Redesigning a 71-residue minibinder against an Aspergillus Greek key domain, one variant at a time

Target, a beta/gamma crystallin "Greek key" domain-containing protein from Aspergillus: MVKVSQLTPLAAVLSGLASAASAQIGFCTDVNFGGTCINFPIVSDTCVDFKGGLTLLYHEVSSVIVPAGFICELYHDYGCTSSSITLLQGRWKGLFSVPNGSGSTMNFNDLTASFSCSPI
Starting binder: MSIAEKILKALKKKYGDSMSEEEMKIIRKLLYRASGTNQEKYKTLAKKILKQYVGVDAAEFFEELFAQFLA

Here is the predicted structure of the unmutated complex.
């Protein structure tokens, strides 16, 4: 076990297993992937509420990792309703200035209550 | 040329200076998805992305193109 703590193959295998088994969306409660972070397996086109084990994320999400191959929508209310943002794949270090068309931005920091992801 | 590529060509001609290469790649992928199953979902998603990342006029132009080419 000691050898595997720093083995590049094991880290690559664990990363590969996570990628191969399912893509995951990452949520963190602070900007720049700080605070408490949760990686959640994506179930395509399924709305997930920040309830139960995800309650710590309710209106607390400040940074997001959208995996390659997916687009995710983050919603203000449960059930994937009300105002939302659509995030392209990538690392979103903060949600204070999300694109909002024609060069404008909007603040979605600490506003997410549910999400859904679609494969592309 | 596929319908998806015709729509992309028109978008690139009018809004190409307002779109990144990555955004254009994403829209291409969504349009190919819209050619298969779940056409309305992927059309809607592409429209949302164009509205949010480019502007409301680009999203409306896309909707007109989609209706013309896939009607």
């Amino acid at each position: 076990m000691v050898k595997v703590s720093q083995l590049t193959p094991l880290a690559a295998v664990l990363s590969g297993l996570a990628s191969a088994a399912s893509a995951q969306i990452g949520f963190c409660t602070d900007v720049n992937f700080g605070g408490t972070c949760i990686n959640f397996p994506i179930v395509s086109d399924t709305c997930v509420d920040f309830k139960g084990g995800l309650t710590l994320l309710y209106h607390e999400v400040s940074s997001v990792i959208v995996p390659a191959g997916f687009i995710c929508e983050l919603y203000h209310d449960y059930g994937c309703t009300s105002s939302s943002i659509t995030l392209l794949q990538g690392r979103w270090k903060g949600l204070f200035s999300v694109p909002n068309g024609s060069g404008s931005t909007m603040n979605f920091n600490d506003l997410t209550a549910s999400f859904s992801c679609s494969p592309i | 040329m596929s319908i998806a590529e015709k729509i992309l060509k028109a978008l690139k001609k009018k809004y190409g200076d307002s779109m990144s290469e990555e955004e254009m790649k994403i829209i291409r992928k969504l349009l190919y998805r819209a050619s298969g199953t779940n056409q309305e979902k992927y059309k809607t998603l592409a429209k949302k992305i164009l509205k949010q990342y480019v502007g409301v006029d680009a999203a409306e132009f896309f909707e007109e193109l989609f209706a013309q080419f896939l009607a």

The site is a mostly nonpolar patch on the target, with Ile71, Leu88, Trp92, Pro99 and Ile120 exposed among strands and loops. Charged Asp45 and Glu73 sit at its edges, and several backbone groups are open to hydrogen bonding. The starting binder covers it with helices 2 and 3. Structures and outcomes alike are computed, not measured: each effect below reflects how a structure prediction model judged the interface. "The template" means the best design so far, and every variant is compared with it.

1. The first variant carried lysine 29 to leucine and arginine 33 to tyrosine in helix 2, plus glutamine 52 to leucine in helix 3. Lys29 and Arg33 both packed on target Ile120, and Arg33 also hydrogen-bonded to its backbone. The Gln52 side chain bonded to the backbones of target Thr86 and Pro99. By the model, this variant was much less likely to bind, and the template stayed. The binder was not placed with confidence, so no new contacts can be read. Leucine's inability to replace glutamine's hydrogen bonds may have contributed.

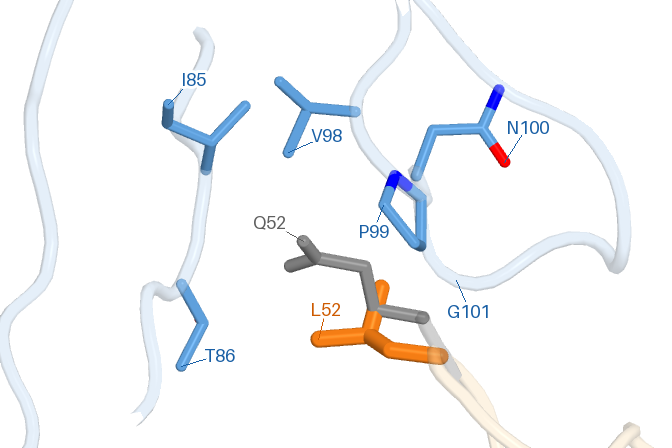
Glutamine 52 (gray) to leucine (orange), with target residues in blue, including Thr86, Pro99 and Asn100. Each close-up shows one of several predicted models, with close polar atoms joined by dashes; the text follows the consensus of the predictions, so the two can differ.

2. Next came leucine 30 to phenylalanine and arginine 33 to histidine in helix 2, with glutamine 52 to arginine in helix 3. Leu30 packed on target Ile71 and Ile120; Arg33 and Gln52 had the roles just described. Predicted binding was far weaker, so the template was kept. Again the model settled on no reliable placement. Arginine can hydrogen-bond, but it is larger than glutamine and charged, which may suit this spot poorly.

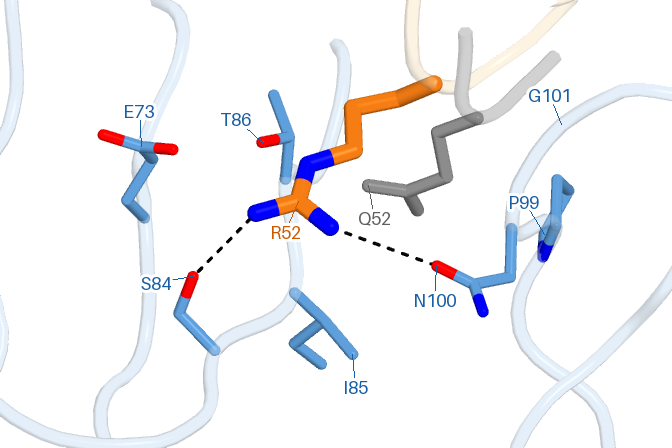
Glutamine 52 to arginine, beside target Thr86, Pro99 and Asn100.

3. This variant combined glutamate 23 to glutamine in helix 2 with lysine 41 to methionine and tyrosine 42 to glycine in helix 3. Glu23 made only slight contact with target Leu88. Lys41 packed on target Asp45 and formed a salt bridge with it, while the Tyr42 side chain hydrogen-bonded to the backbone of target Pro119. The model predicted weaker binding, and the template held. Met41 still packed on Asp45 but without the salt bridge, Gly42 touched nothing steadily, and Gln23 changed little. Leu45 and Ile49 also lost their packing on target Ile71. The missing charge pair and side-chain hydrogen bond are plausible causes, though not separable here.

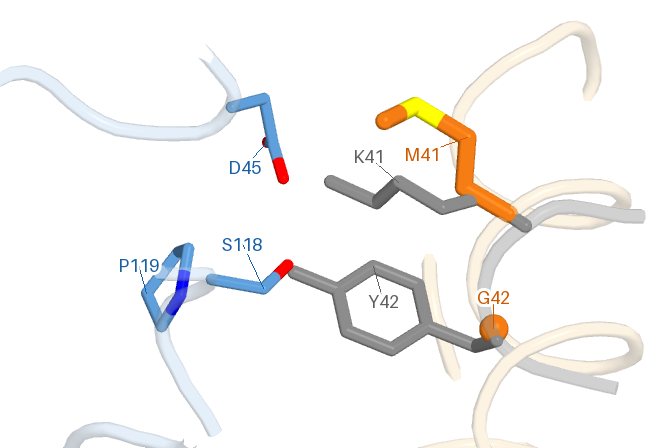
Lysine 41 to methionine and tyrosine 42 to glycine, near target Asp45, Ser118 and Pro119.

4. Three helix 2 substitutions followed: glutamate 22 to methionine, leucine 30 to arginine and arginine 33 to phenylalanine. Glu22 hydrogen-bonded to target Gln89, Leu30 sat against target Ile71 and Ile120, and Arg33 contacted Ile120. Binding became much less likely in the model's view, leaving the template unchanged. With no trustworthy pose, the new contacts are unknown. A charged arginine facing two isoleucines is a likely problem.

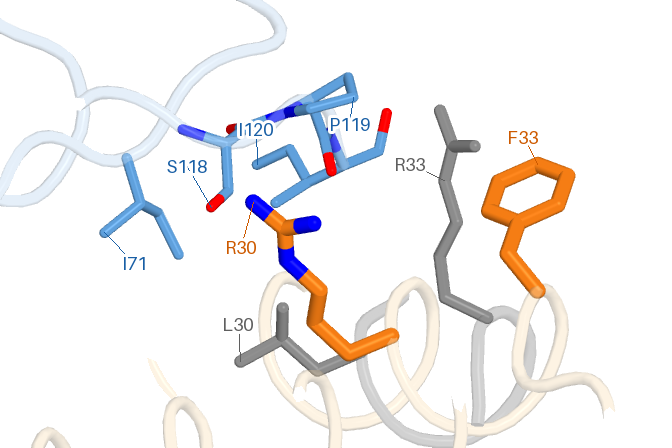
Leucine 30 to arginine and arginine 33 to phenylalanine, laid onto the earlier design's pose, near target Ile71 and Ile120.

5. Helix 2 was changed again, with glutamate 22 to leucine, isoleucine 27 to methionine and arginine 33 to methionine. Glu22 and Arg33 had their starting contacts with target Gln89 and Ile120, and Ile27 had no steady contact. Predicted binding was stronger, and this variant became the new template. Leu22 now packed on target Leu88 and Gln89, Met33 made only light contact with Pro119 and Ile120, and Ile26 gained packing on Ile120. More nonpolar contact around Leu88 may have helped, but the three substitutions were not tested apart.

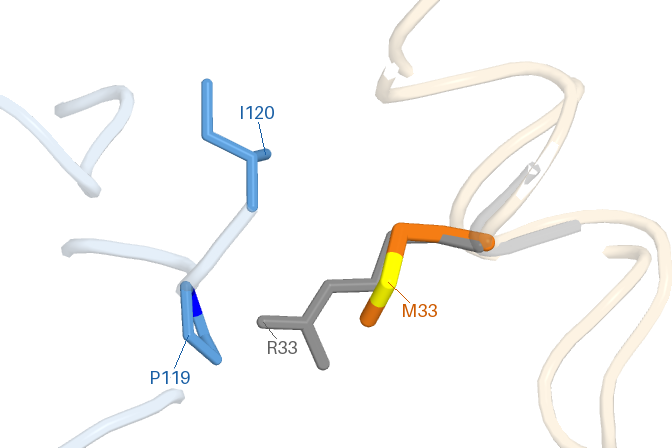
Arginine 33 to methionine, beside target Pro119 and Ile120.

6. On the new template, glutamate 23 became phenylalanine in helix 2, while helix 3 took leucine 45 to isoleucine and tyrosine 53 to tryptophan. Glu23 lightly touched target Leu88, and Leu45 packed on Ile71. Tyr53 packed on target Leu88, Trp92 and Pro99, its side chain hydrogen-bonding to the backbones of Thr86 and Leu88. The variant was far less likely to bind, according to the model, and was not carried forward. Trp53 gained packing on Leu87 but lost the bond to Leu88; Phe23 packed on Leu88, and Ile45 kept Ile71. Elsewhere, Ile49 lost Ile71 and Gln52 lost its backbone-to-backbone bond with Asn100. Tryptophan's greater bulk may fit poorly here.

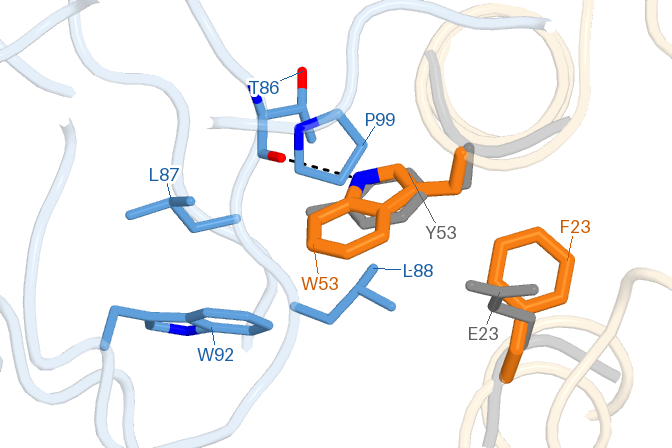
Tyrosine 53 to tryptophan and glutamate 23 to phenylalanine, near target Leu87, Leu88 and Trp92.

7. Helix 3 then received lysine 51 to leucine, tyrosine 53 to leucine and valine 54 to glycine. Lys51 was lightly in contact with target Asn100 and Gly101, Tyr53 held its central place, and Val54 made a backbone-to-backbone hydrogen bond with Ser102. The model judged binding much weaker, so the template stayed. It also gave no dependable pose. Leucine has neither tyrosine's aromatic ring nor its hydroxyl, a reasonable partial explanation.

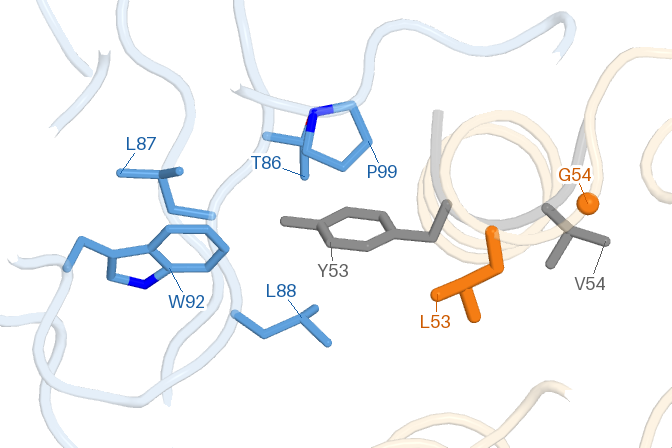
Tyrosine 53 to leucine and valine 54 to glycine, near target Thr86, Leu88, Trp92 and Pro99.

8. Glutamate 23 to proline and lysine 29 to arginine, both in helix 2, were joined by leucine 45 to valine in helix 3. The old residues contacted target Leu88, Ile120 and Ile71, respectively. Predicted binding dropped sharply, and the template remained. Yet the contacts looked sound: Pro23 packed on Leu88, Arg29 added a side-chain hydrogen bond to the backbone of Ile120, and Val45 kept Ile71. Contacts alone therefore don't explain the result, though proline often disrupts helices and is a fair suspect.

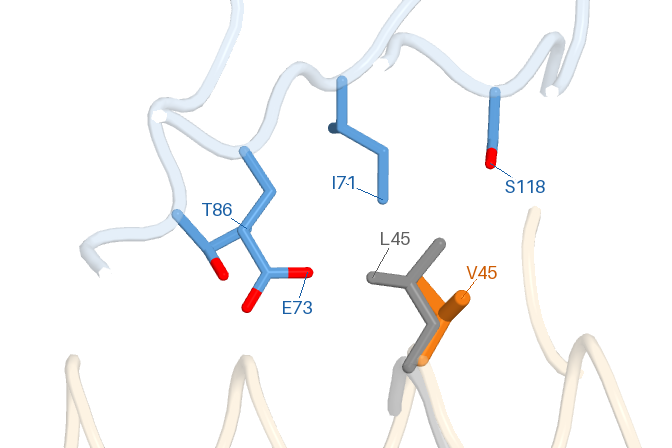
Leucine 45 to valine, near target Ile71, Glu73, Thr86 and Ser118.

9. Here methionine 33 became isoleucine in helix 2, with isoleucine 49 to tyrosine and valine 54 to glutamine in helix 3. Met33 lightly touched target Pro119 and Ile120, Ile49 packed on Ile71, Thr86 and Leu88, and Val54 had its backbone bond to Ser102. The model considered this variant much less likely to bind; the template was retained. No pose was firm enough to interpret. Tyrosine may simply be too large where Ile49 had been enclosed by three target residues.

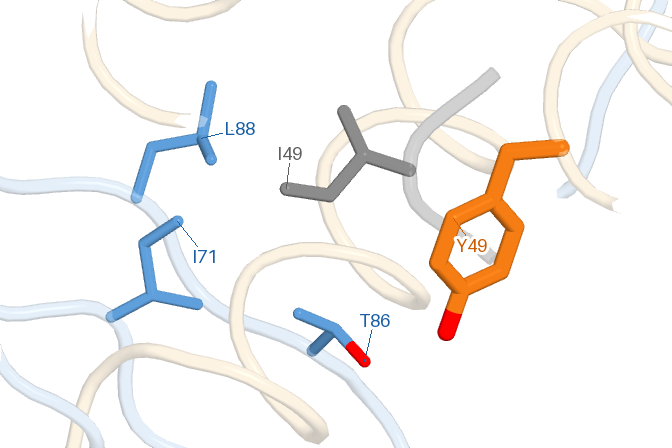
Isoleucine 49 to tyrosine, laid onto the earlier design's pose, with target Ile71, Thr86 and Leu88.

10. Methionine 33 to phenylalanine in helix 2 was combined with lysine 41 to glutamate and isoleucine 49 to valine in helix 3. Met33 and Ile49 had the contacts just given, and Lys41 formed its salt bridge with target Asp45. Weaker binding was predicted, and the template carried on. Phe33 did pack on Ile120, while Val49 kept only Leu88. Glu41 placed a negative charge close to Asp45, and that repulsion is a likely contributor.

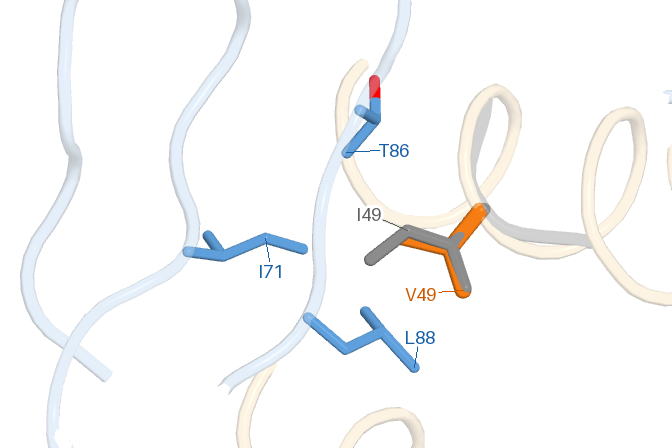
Isoleucine 49 to valine, near target Ile71, Thr86 and Leu88.

11. This variant had isoleucine 26 to threonine in helix 2, lysine 48 to glutamate in helix 3 and glycine 55 to arginine in the following loop. Ile26 packed on target Ile71, Leu88 and Ile120, Lys48 formed a salt bridge with Glu73, and Gly55 grazed Gly101 and Ser102. The model predicted much weaker binding, and the template did not change. Thr26 kept only Ile120, Glu48 and Arg55 made no steady contacts, and Leu45 lost Ile71. Putting a negative residue opposite negative Glu73 probably hurt.

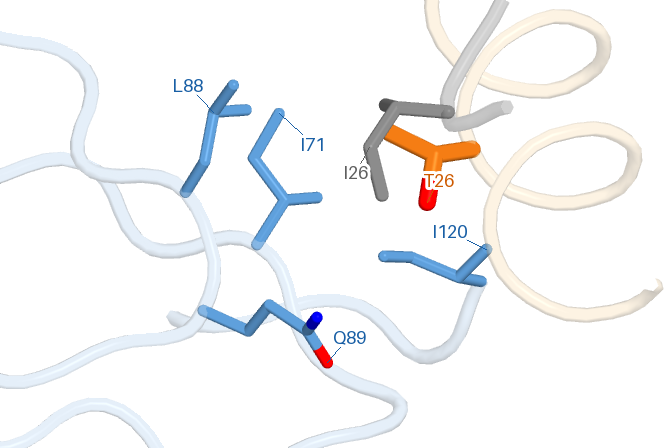
Isoleucine 26 to threonine, near target Ile71, Leu88 and Ile120.

12. Glutamate 23 to alanine in helix 2 was paired with lysine 51 to glutamate and tyrosine 53 to phenylalanine in helix 3. Glu23 and Lys51 made slight contacts, with target Leu88 and with Asn100 and Gly101; Tyr53 combined packing with two side-chain hydrogen bonds. By the model, binding was far less likely, so the template stood. Positions 23 and 51 kept their slight contacts. Phe53 still packed on Leu88, Trp92 and Pro99, and added Thr86, but both hydrogen bonds were gone. Loss of the hydroxyl is a plausible reason, though Glu51 also reversed a charge.

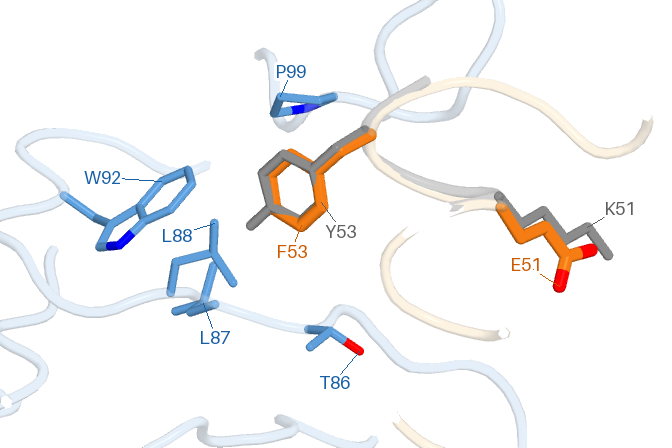
Tyrosine 53 to phenylalanine and lysine 51 to glutamate, near target Thr86, Leu88, Trp92 and Pro99.

13. The next set was tyrosine 42 to leucine and isoleucine 49 to arginine in helix 3, and aspartate 57 to glutamate in helix 4. Tyr42 hydrogen-bonded to the backbone of target Pro119, Ile49 packed on Ile71, Thr86 and Leu88, and Asp57 brushed Ser102. Predicted binding was much weaker, and the template was kept. The model offered no confident arrangement to inspect. A charged arginine in a largely nonpolar spot is a likely factor.

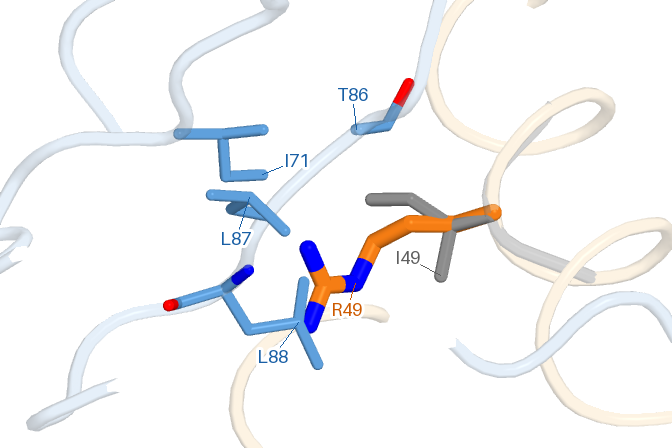
Isoleucine 49 to arginine, laid onto the earlier design's pose, with target Ile71, Thr86 and Leu88.

14. Isoleucine 26 to threonine in helix 2, isoleucine 49 to valine in helix 3 and phenylalanine 62 to alanine in helix 4 were made together. Ile26 packed on target Ile71, Leu88 and Ile120, Ile49 on Ile71, Thr86 and Leu88, and Phe62 had no steady contact. The model favored this variant, predicting stronger binding, and it became the new template. Thr26 and Val49 each kept only Leu88, and Ala62 touched nothing. Tyr42 gained packing on Ser118, and Leu45 moved from Ile71 to Glu73. Leu22 lost Gln89, and Tyr53 lost its bond to Leu88. These mixed changes don't explain the gain, and no single substitution can be credited.

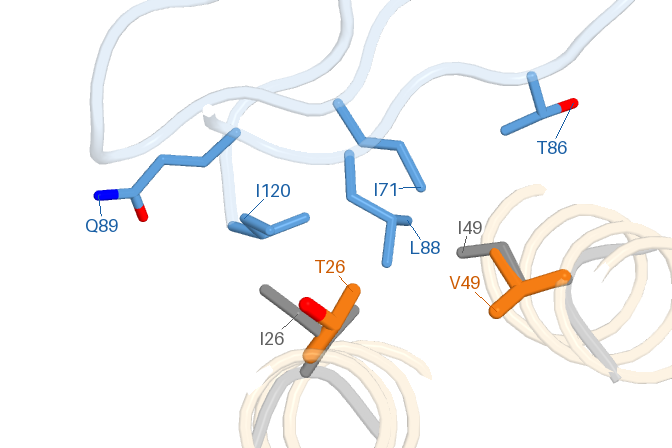
Isoleucine 26 to threonine and isoleucine 49 to valine, near target Ile71, Leu88 and Ile120.

15. From this template, leucine 22 became alanine and leucine 30 glutamate in helix 2, while valine 49 became leucine in helix 3. Leu22 and Val49 packed on target Leu88, and Leu30 on Ile71 and Ile120. Binding was predicted to be far weaker, and the template remained. Its pose was too uncertain to read. Glutamate's charge beside two isoleucines is the plainest suspect.

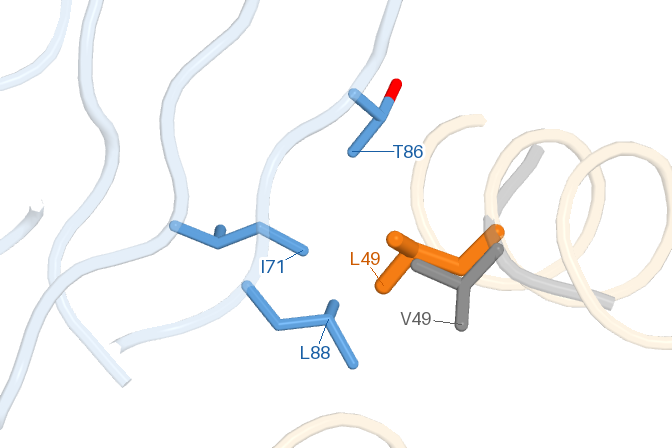
Valine 49 to leucine, laid onto the earlier design's pose, with target Ile71, Thr86 and Leu88.

16. Methionine 33 to phenylalanine in helix 2 accompanied tyrosine 42 to isoleucine and lysine 51 to methionine in helix 3. Met33 and Lys51 made light contacts, whereas Tyr42 packed on target Ser118 and hydrogen-bonded to the backbone of Pro119. The variant was much less likely to bind, by the model, and the template was unchanged. Phe33 packed on Ile120, Met51 kept its light contacts, Leu22 regained Gln89 and Tyr53 its bond to Leu88. Ile42, however, had no steady contact; its side chain cannot hydrogen-bond as tyrosine's did, which may have outweighed those gains.

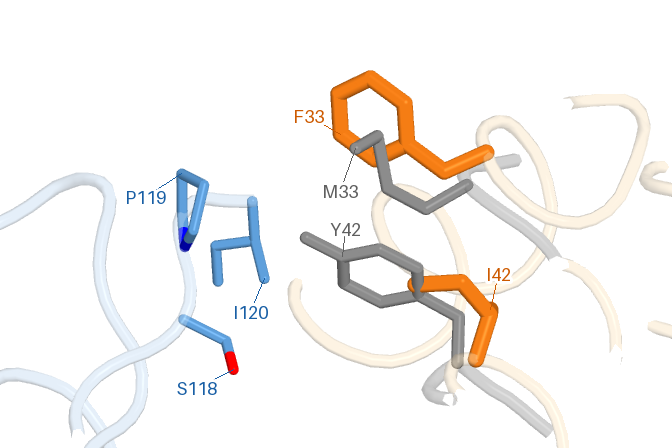
Tyrosine 42 to isoleucine and methionine 33 to phenylalanine, near target Ser118, Pro119 and Ile120.

17. Leucine 22 to arginine and leucine 30 to glutamine in helix 2 were tried with lysine 41 to methionine in helix 3. Leu22 packed on target Leu88, Leu30 on Ile71 and Ile120, and Lys41 paired with Asp45. The model again forecast much weaker binding, and the template persisted. No clear pose emerged. Polar or charged groups facing nonpolar target residues probably counted against it.

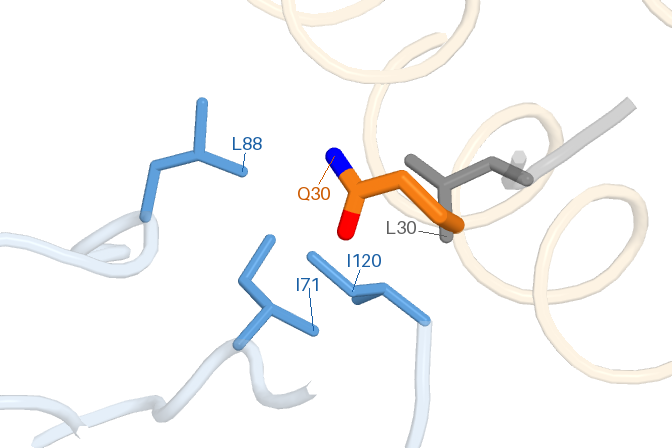
Leucine 30 to glutamine, near target Ile71, Leu88 and Ile120.

18. The last variant placed isoleucine 3 to lysine in helix 1, threonine 44 to isoleucine in helix 3 and alanine 67 to asparagine in helix 4. None of the old residues had steady target contact. Predicted binding was essentially unchanged, and the template was kept. The new residues made no steady contacts either, which fits the flat result, although Tyr42 lost its packing on Ser118.

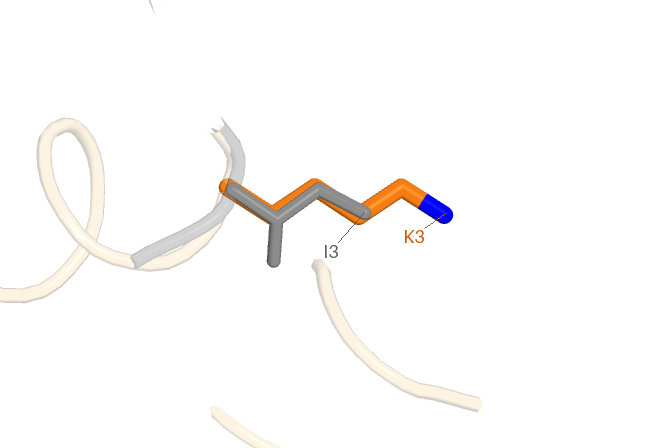
Isoleucine 3 to lysine, with no target residue close enough to be drawn.

The best design overall was the fourteenth variant, predicted to bind more strongly than the start. It differs by Leu22, Thr26, Met27, Met33, Val49 and Ala62: MSIAEKILKALKKKYGDSMSELEMKTMRKLLYMASGTNQEKYKTLAKKVLKQYVGVDAAEFAEELFAQFLA

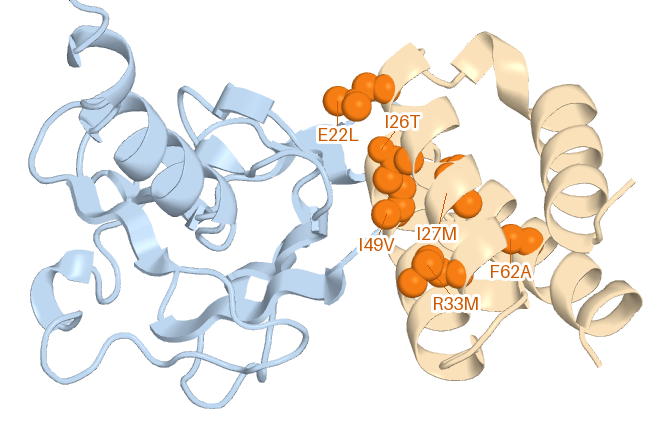
The whole final complex, target pale blue and binder pale orange, with side chains that differ from the start as orange spheres.

What this target wants, as far as the predictions go, is a nonpolar core with well-placed polar contacts around it. They favor leucine at position 30 against Ile71 and Ile120: phenylalanine, arginine, glutamate and glutamine all appeared in much weaker variants. Leucine also looks suitable at 22, facing Leu88, and valine at 49, though both arrived alongside other substitutions. Tyrosine is favored at 53, where tryptophan, leucine and phenylalanine all accompanied large losses, and at 42, where its side chain reaches the backbone of Pro119. Glutamine at 52 supplies hydrogen bonds that neither leucine nor arginine seemed to replace. Lysines at 41 and 48 suit Asp45 and Glu73, so negative residues there are best avoided. Threonine at 26 is less settled, having appeared in both a much weaker variant and a stronger one, and methionine at 33 made only light contact. Since nearly every variant mixed several substitutions, these are leanings to be tested one at a time, not rules.